Q: What surface of the target does the binder cover?

A: The target is an Hpt domain-containing protein from Sulfuricurvum sp., possibly a single domain of it. The 63-residue minibinder covers a mostly helical surface that mixes nonpolar side chains and glycines with lysines and arginines. All structures and binding effects described here come from computation, with nothing measured.

Q: The target sequence is: MMDNTLYIEGIDIKSALGRVAGNEKLLRKLLGRFVETQTDAITRIKTAIALNDLETAIRESHTIKGLAGNFGANTLFHNAETLEFLLREPMRDHLDEVLLTLEIEFKQIMKKITVSLAITEVSPQTNLQ

The starting binder is: SRQERNQRRLNAQLYRLPDTVDIGEAPDEVLDAVLPVMMAVPFGESADEELRNLGAAIDKAAQ

Modelled complex:
Amino acid sequence: MMDNTLYIEGIDIKSALGRVAGNEKLLRKLLGRFVETQTDAITRIKTAIALNDLETAIRESHTIKGLAGNFGANTLFHNAETLEFLLREPMRDHLDEVLLTLEIEFKQIMKKITVSLAITEVSPQTNLQ
Amino acid sequence: SRQERNQRRLNAQLYRLPDTVDIGEAPDEVLDAVLPVMMAVPFGESADEELRNLGAAIDKAAQ
Repeated sequence: MMDNTLYIEGIDIKSALGRVAGNEKLLRKLLGRFVETQTDAITRIKTAIALNDLETAIRESHTIKGLAGNFGANTLFHNAETLEFLLREPMRDHLDEVLLTLEIEFKQIMKKITVSLAITEVSPQTNLQ
Repeated sequence: SRQERNQRRLNAQLYRLPDTVDIGEAPDEVLDAVLPVMMAVPFGESADEELRNLGAAIDKAAQ
């Protein structure tokens, strides 16, 4: 039945459902919680890098990678994995490019989740005023 | 693998919830307990404490 199936561009919903025992309503709440709690994640990474706090930057990149993997956000997963790997390297060549790529994908995924959850919840408003 | 074992343990806790739980039925405490378990599973990390916390949160929500 496709009419009630959650769809988010850039997210493998079937894979994400498998990680929550097929509970779509739980998945919707977890995605919402992710958006609520991770709004500042990229800012935290940028701040940590600017302070040369690589341990924090690596930990935050690892967190994004783990969440992206669980939600089936495969492009975000790979971008976060690339940043995590780069932060562990002495030279960190192309850091600005890698960070910008991650930021763009992160913001796009957050927006797509937000829009999709709003649409698929069906508006509570029954009449236009 | 540890990944598969931890996923089965997470699934066992989640099967205690209805698969039609709407947004209002899973309290924030349960949601906040699920995410740390999910964070550990893809990397094959130990999730013992996180799974205990999840079980406790589900027990409380069932009251």

How do they meet?

A: The binder's first helix lies against target Arg19, Val20, Ala21 and Leu26. Its second runs past target Lys29, Leu30 and Arg33 to the stretch from His62 to Asn70.

Q: Do L14F and V21F together leave the target bound more firmly than the starting design does?

A: No, less firmly, by prediction. Binder Leu14 in the first helix packs against target Val20, Ala21 and Leu26; Phe14 trades Ala21 for Arg19. Binder loop position 21 makes no lasting contact either way. The ring may fit less well than leucine, but the two replacements can't be judged separately.

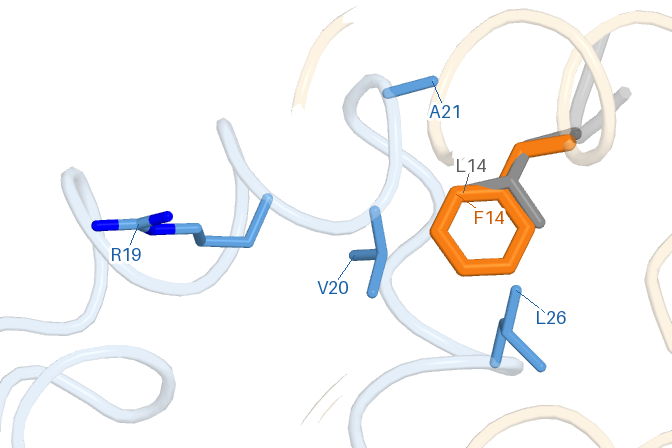
L14F beside target Arg19, Val20, Ala21 and Leu26, with the old side chain gray, the new one orange and target residues blue. Here and below, any dashes link polar atoms that lie close in one sampled model; a bond that most other predictions lack is treated as absent in the text.

Q: Is L17S something I'd regret ordering?

A: Probably; predicted binding gets worse. Binder Leu17, in the first helix, only grazes target Asn23 and Leu26. The serine variant has no reliable modelled pose, so its contacts are unknown. Leucine may supply nonpolar cover or helix stability that a small polar residue cannot.

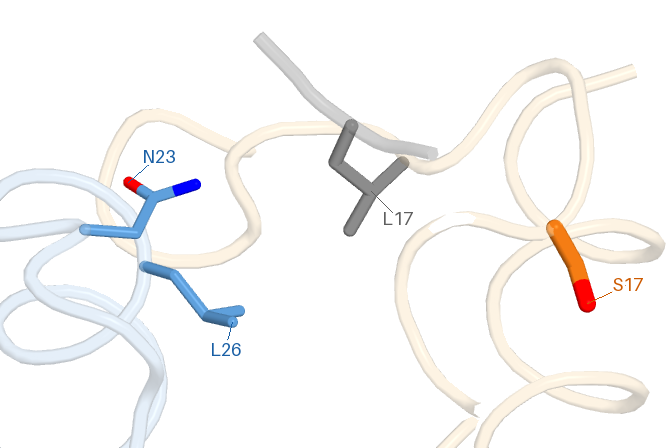
L17S laid onto the earlier design's pose, with target Asn23 and Leu26.

Q: Should F43V be avoided?

A: Yes, computed binding drops. Binder Phe43 in the second helix rests on target His62, Lys65 and Gly66, while valine reaches only His62. Glycine leaves a helix surface open for a broad ring to lie on, and valine is probably too short to cover it.

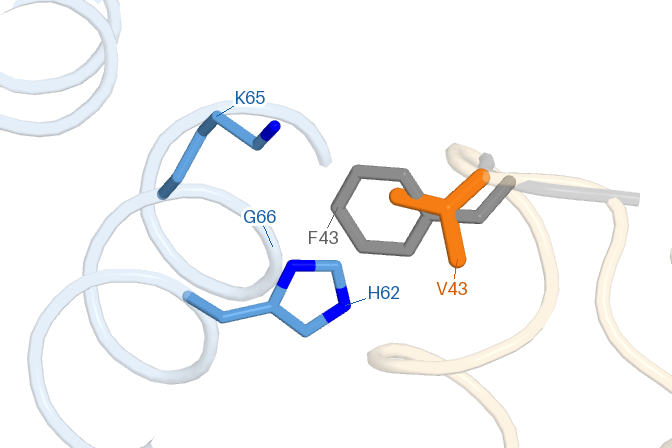
F43V with target His62, Lys65 and Gly66.

Q: Does P36S give better affinity than the best design so far?

A: Yes, far better predicted affinity, and it is carried forward. Neither residue at binder position 36 touches the target consistently, so contacts don't explain the gain. Proline lacks the backbone hydrogen a helix needs, and removing it may help the second helix present neighbors such as Leu35 and Met39.

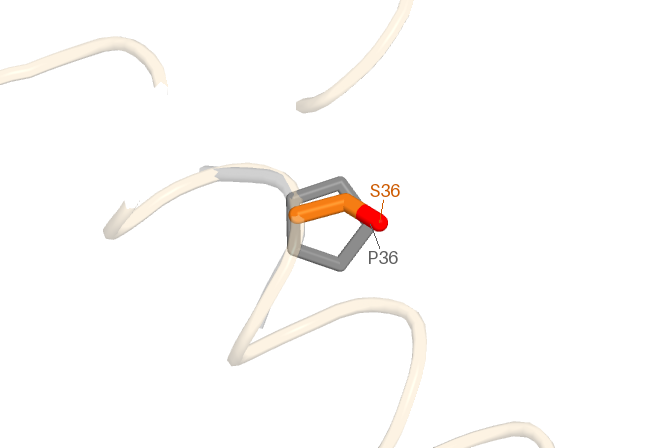
P36S, with no target residue near enough to draw.

Q: What do I23F and L31V do to affinity?

A: They reduce it in the prediction. Binder Ile23, in the loop, packs against target Lys25 and Leu26, whereas Phe23 just brushes Lys25. In the second helix, Val31 keeps the contacts of Leu31 with target Lys29, Leu30 and Arg33. The lost loop packing is a plausible cause, though the shorter valine could contribute.

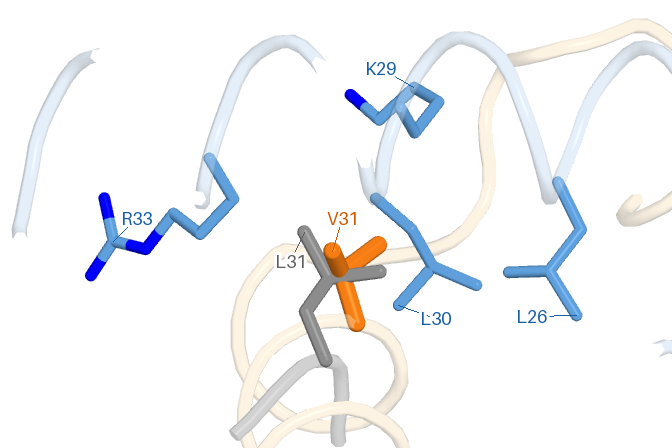
L31V with target Leu26, Lys29, Leu30 and Arg33.

Q: Is the target held more firmly with L14Y?

A: No, it is predicted to be held far less firmly. Binder Tyr14 keeps target Val20 and Leu26 but loses Ala21, as does its neighbor Tyr15. A new contact between binder Leu35 and target Phe71 doesn't compensate. With the phenylalanine variant, this suggests that rings suit the spot poorly, and tyrosine's hydroxyl may be awkward in nonpolar surroundings.

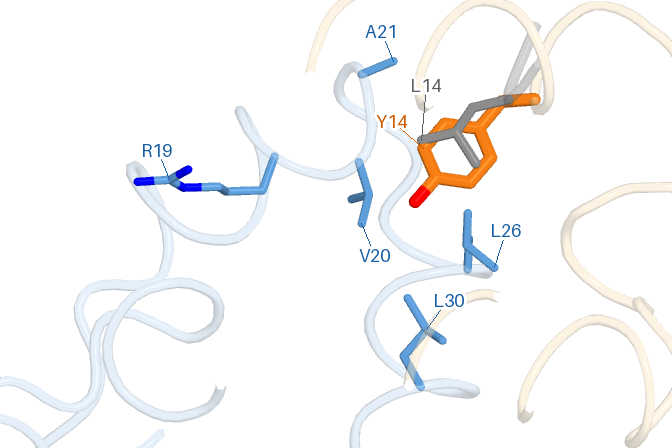
L14Y with target Arg19, Val20, Ala21, Leu26 and Leu30.

Q: Would I regret ordering Y15R with F43H?

A: Probably; modelled binding is weaker. Binder Tyr15 in the first helix rests on target Ala21, a contact Arg15 gives up. Binder His43 keeps all three of phenylalanine's partners and adds hydrogen bonds to target His62, including its backbone. Such bonds needn't pay, since polar groups must shed water to form them, but either replacement could be responsible.

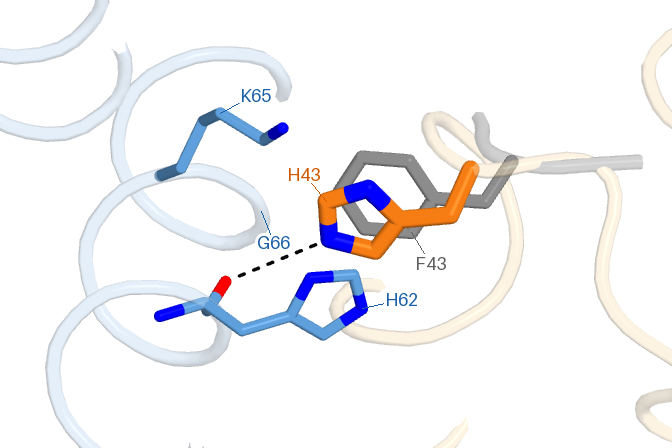
F43H with target His62, Lys65 and Gly66.

Q: Should I steer clear of T20N?

A: No, it boosts predicted binding and joins the best design so far. Binder position 20, at the end of the first helix, has no steady target contact before or after. Asparagine often suits helix ends and might settle the turn into the loop, but the contacts offer no explanation.

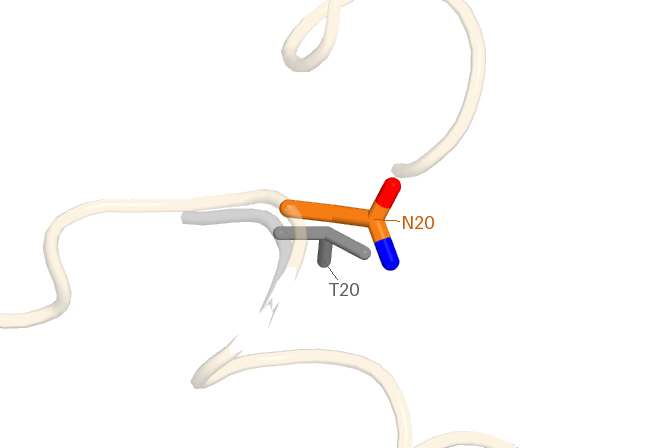
T20N, with no target residue close enough to show.

Q: Do L31I and P42I improve on the affinity of the best design so far?

A: Yes, computed affinity is better, and both are kept. Binder Ile31 touches the same target residues as leucine: Lys29, Leu30 and Arg33. Further along the second helix, Pro42 only skims target Arg19 and Asn70, while Ile42 packs against both and Gly69. Binder Met39 also gains target Gly66, though two contacts elsewhere go. Fuller packing and one less helical proline point toward position 42, without isolating it.

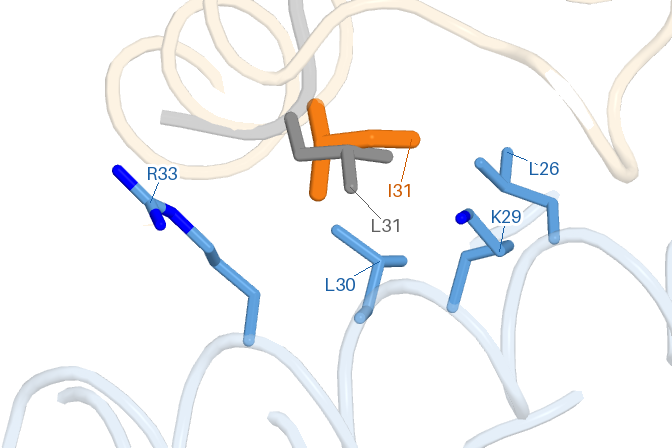
L31I with target Leu26, Lys29, Leu30 and Arg33.

Q: What does D22S do to affinity?

A: It lowers the predicted affinity. Binder Asp22 in the loop forms a salt bridge with target Lys25, and serine makes no lasting contact. Losing that pairing of opposite charges is the likely cost.

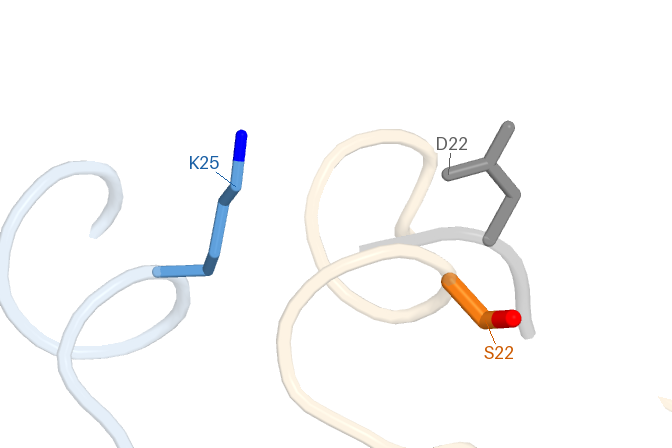
D22S with target Lys25.

Q: Do P18A and I42F leave the target bound more firmly?

A: Yes, more firmly in the model, and both are carried forward. Binder Pro18 in the first helix has no regular contact, and Ala18 lightly touches target Asn23. Binder Phe42 gives up target Arg19, keeps Gly69 and Asn70, and adds Gly66 and Phe77. A flat ring plausibly suits two glycines and an aromatic neighbor, while alanine may steady the helix. The credit can't be divided.

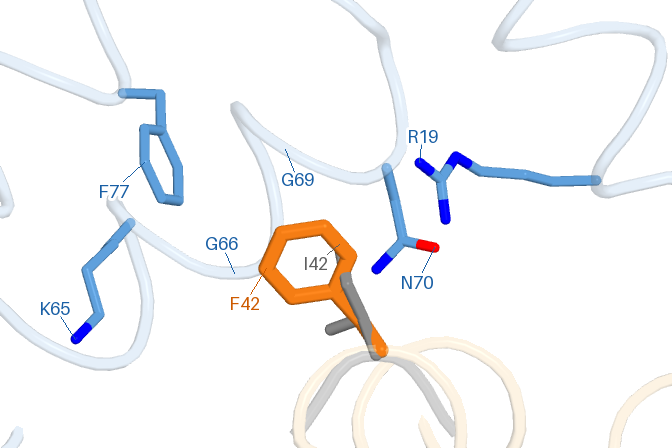
I42F with target Arg19, Lys65, Gly66, Gly69, Asn70 and Phe77.

Q: Is A26M an order I'd regret?

A: Not really; predicted binding is about unchanged, and alanine stays. Binder Ala26 in the loop grazes target Lys29, while Met26 packs against target Leu26. Meanwhile binder Ile23 shifts from target Leu26 to Lys29, the Asp22 salt bridge goes, and binder Met38 loses target Leu30. Gains and losses seem to cancel.

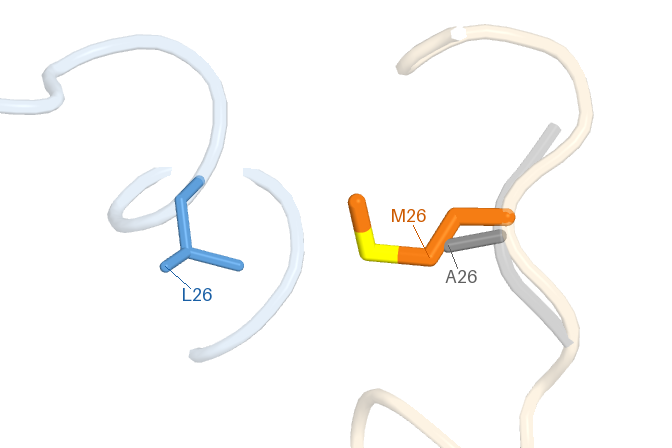
A26M with target Leu26.

Q: Should Q7L with F42N be avoided?

A: Yes, binding is expected to drop. Binder Gln7 in the first helix hydrogen-bonds to the backbone of target Arg19, which leucine's side chain cannot do. Binder Asn42 swaps the ring's broad packing for a hydrogen bond to target Asn70. Binder Leu35 gains contacts as Met38 loses some. Either replacement could account for the decline.

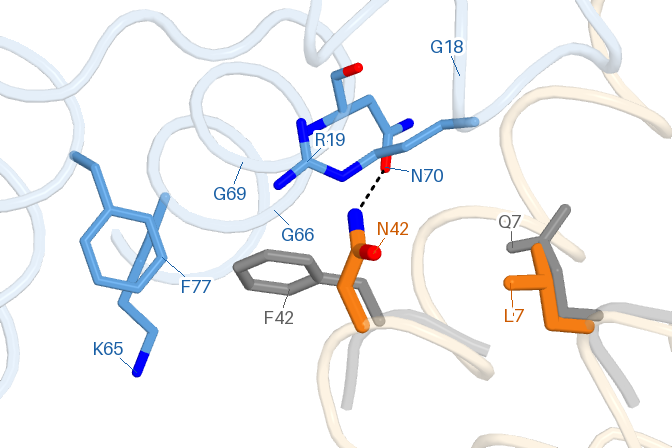
F42N and Q7L with target Gly18, Arg19, Lys65, Gly66, Gly69, Asn70 and Phe77.

Q: Do Y15H and I31L give better affinity than the best design so far?

A: No, about equal predicted affinity, so neither is kept. Binder His15 has only slight contact with target Ala21, where tyrosine packs, and Leu31 retains target Lys29, Leu30 and Arg33. Unless the effects offset each other, leucine and isoleucine serve similarly at 31.

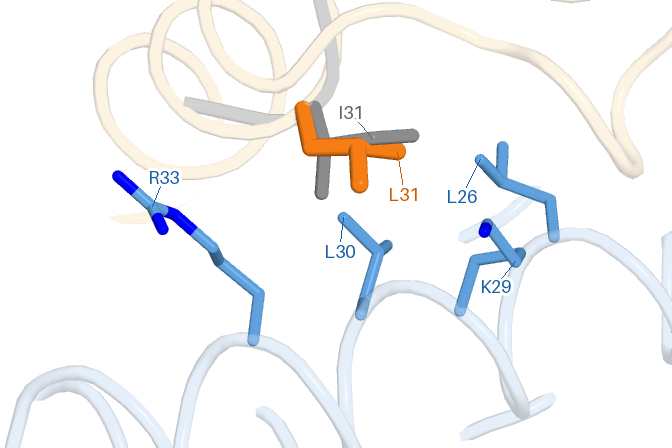
I31L with target Leu26, Lys29, Leu30 and Arg33.

Q: What does V41I do to affinity?

A: It leaves computed affinity about the same, and valine stays. Binder position 41 in the second helix makes no steady target contact with either residue, so the extra carbon apparently adds nothing to the interface.

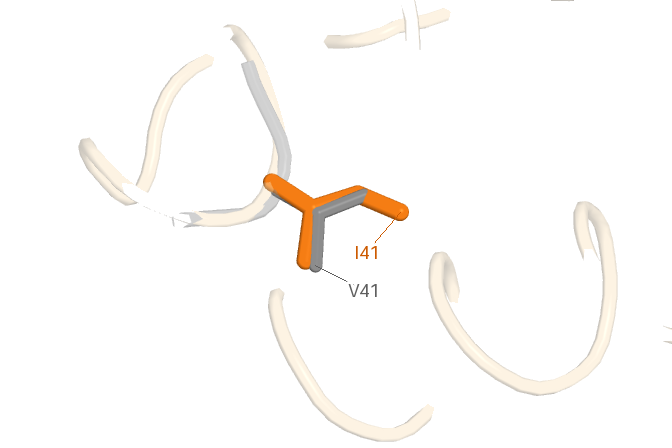
V41I, with no target residue within drawing range.

Q: Does D28E leave the target bound more firmly?

A: No, about as firmly by prediction, and aspartate stays. At binder position 28 in the second helix, both acids pack against target Arg33 and form a salt bridge with it, while sitting near the like charge of target Glu36. The extra length appears to change that balance little.

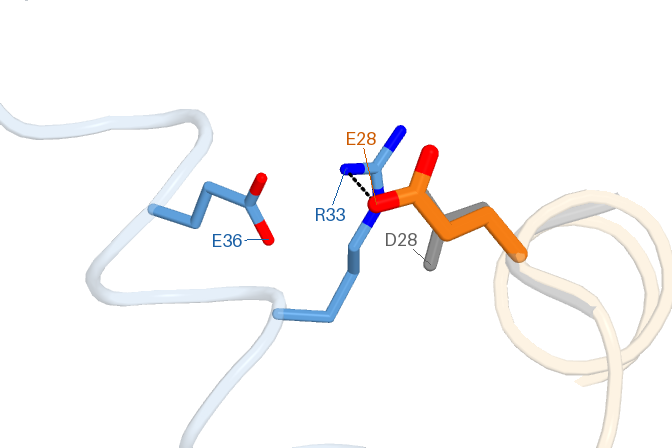
D28E with target Arg33 and Glu36.

Q: Which design is best overall?

A: The one carrying P18A, T20N, L31I, P36S and P42F, the last reached by way of isoleucine. It is predicted to bind far better than the start, with a confidently modelled interface.

Its sequence is: SRQERNQRRLNAQLYRLADNVDIGEAPDEVIDAVLSVMMAVFFGESADEELRNLGAAIDKAAQ

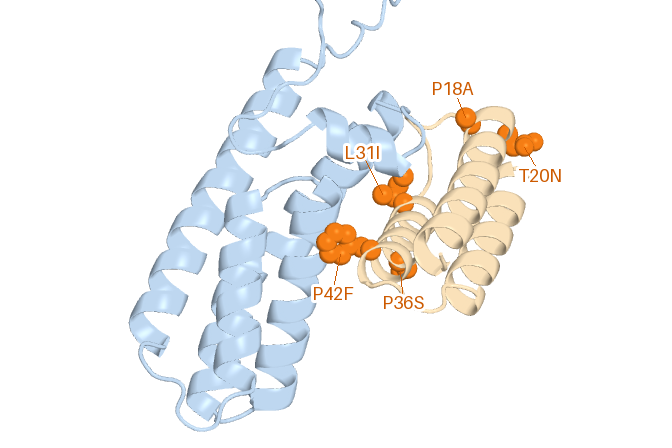
The final complex, with the target pale blue, the binder pale orange and side chains that differ from the start as orange spheres.

Q: What does this target want from a binder?

A: The predictions favor aliphatic side chains over target Val20, Leu26 and Leu30, supplied by binder Leu14, Leu17, Ile23, Ile31, Val34, Leu35 and Met38, with Met39 on target Thr63, Gly66 and Leu67. They favor phenylalanines at binder positions 42 and 43, over the surface around target Gly66 and Gly69. Acids at binder 22, 28 and 32 meet target Lys25 and Arg33, while binder Gln7 bonds to the backbone of target Arg19 and Tyr15 covers target Ala21. Away from direct contact, they favor Asn20 and a binder without proline at 36.

They disfavor tyrosine at binder 14, serine at 17 or 22, and valine at 43. Less certainly, because those replacements come in pairs, they also disfavor phenylalanine at 14 or 23 and trading the rings at 42 and 43 for polar side chains, even ones that add hydrogen bonds.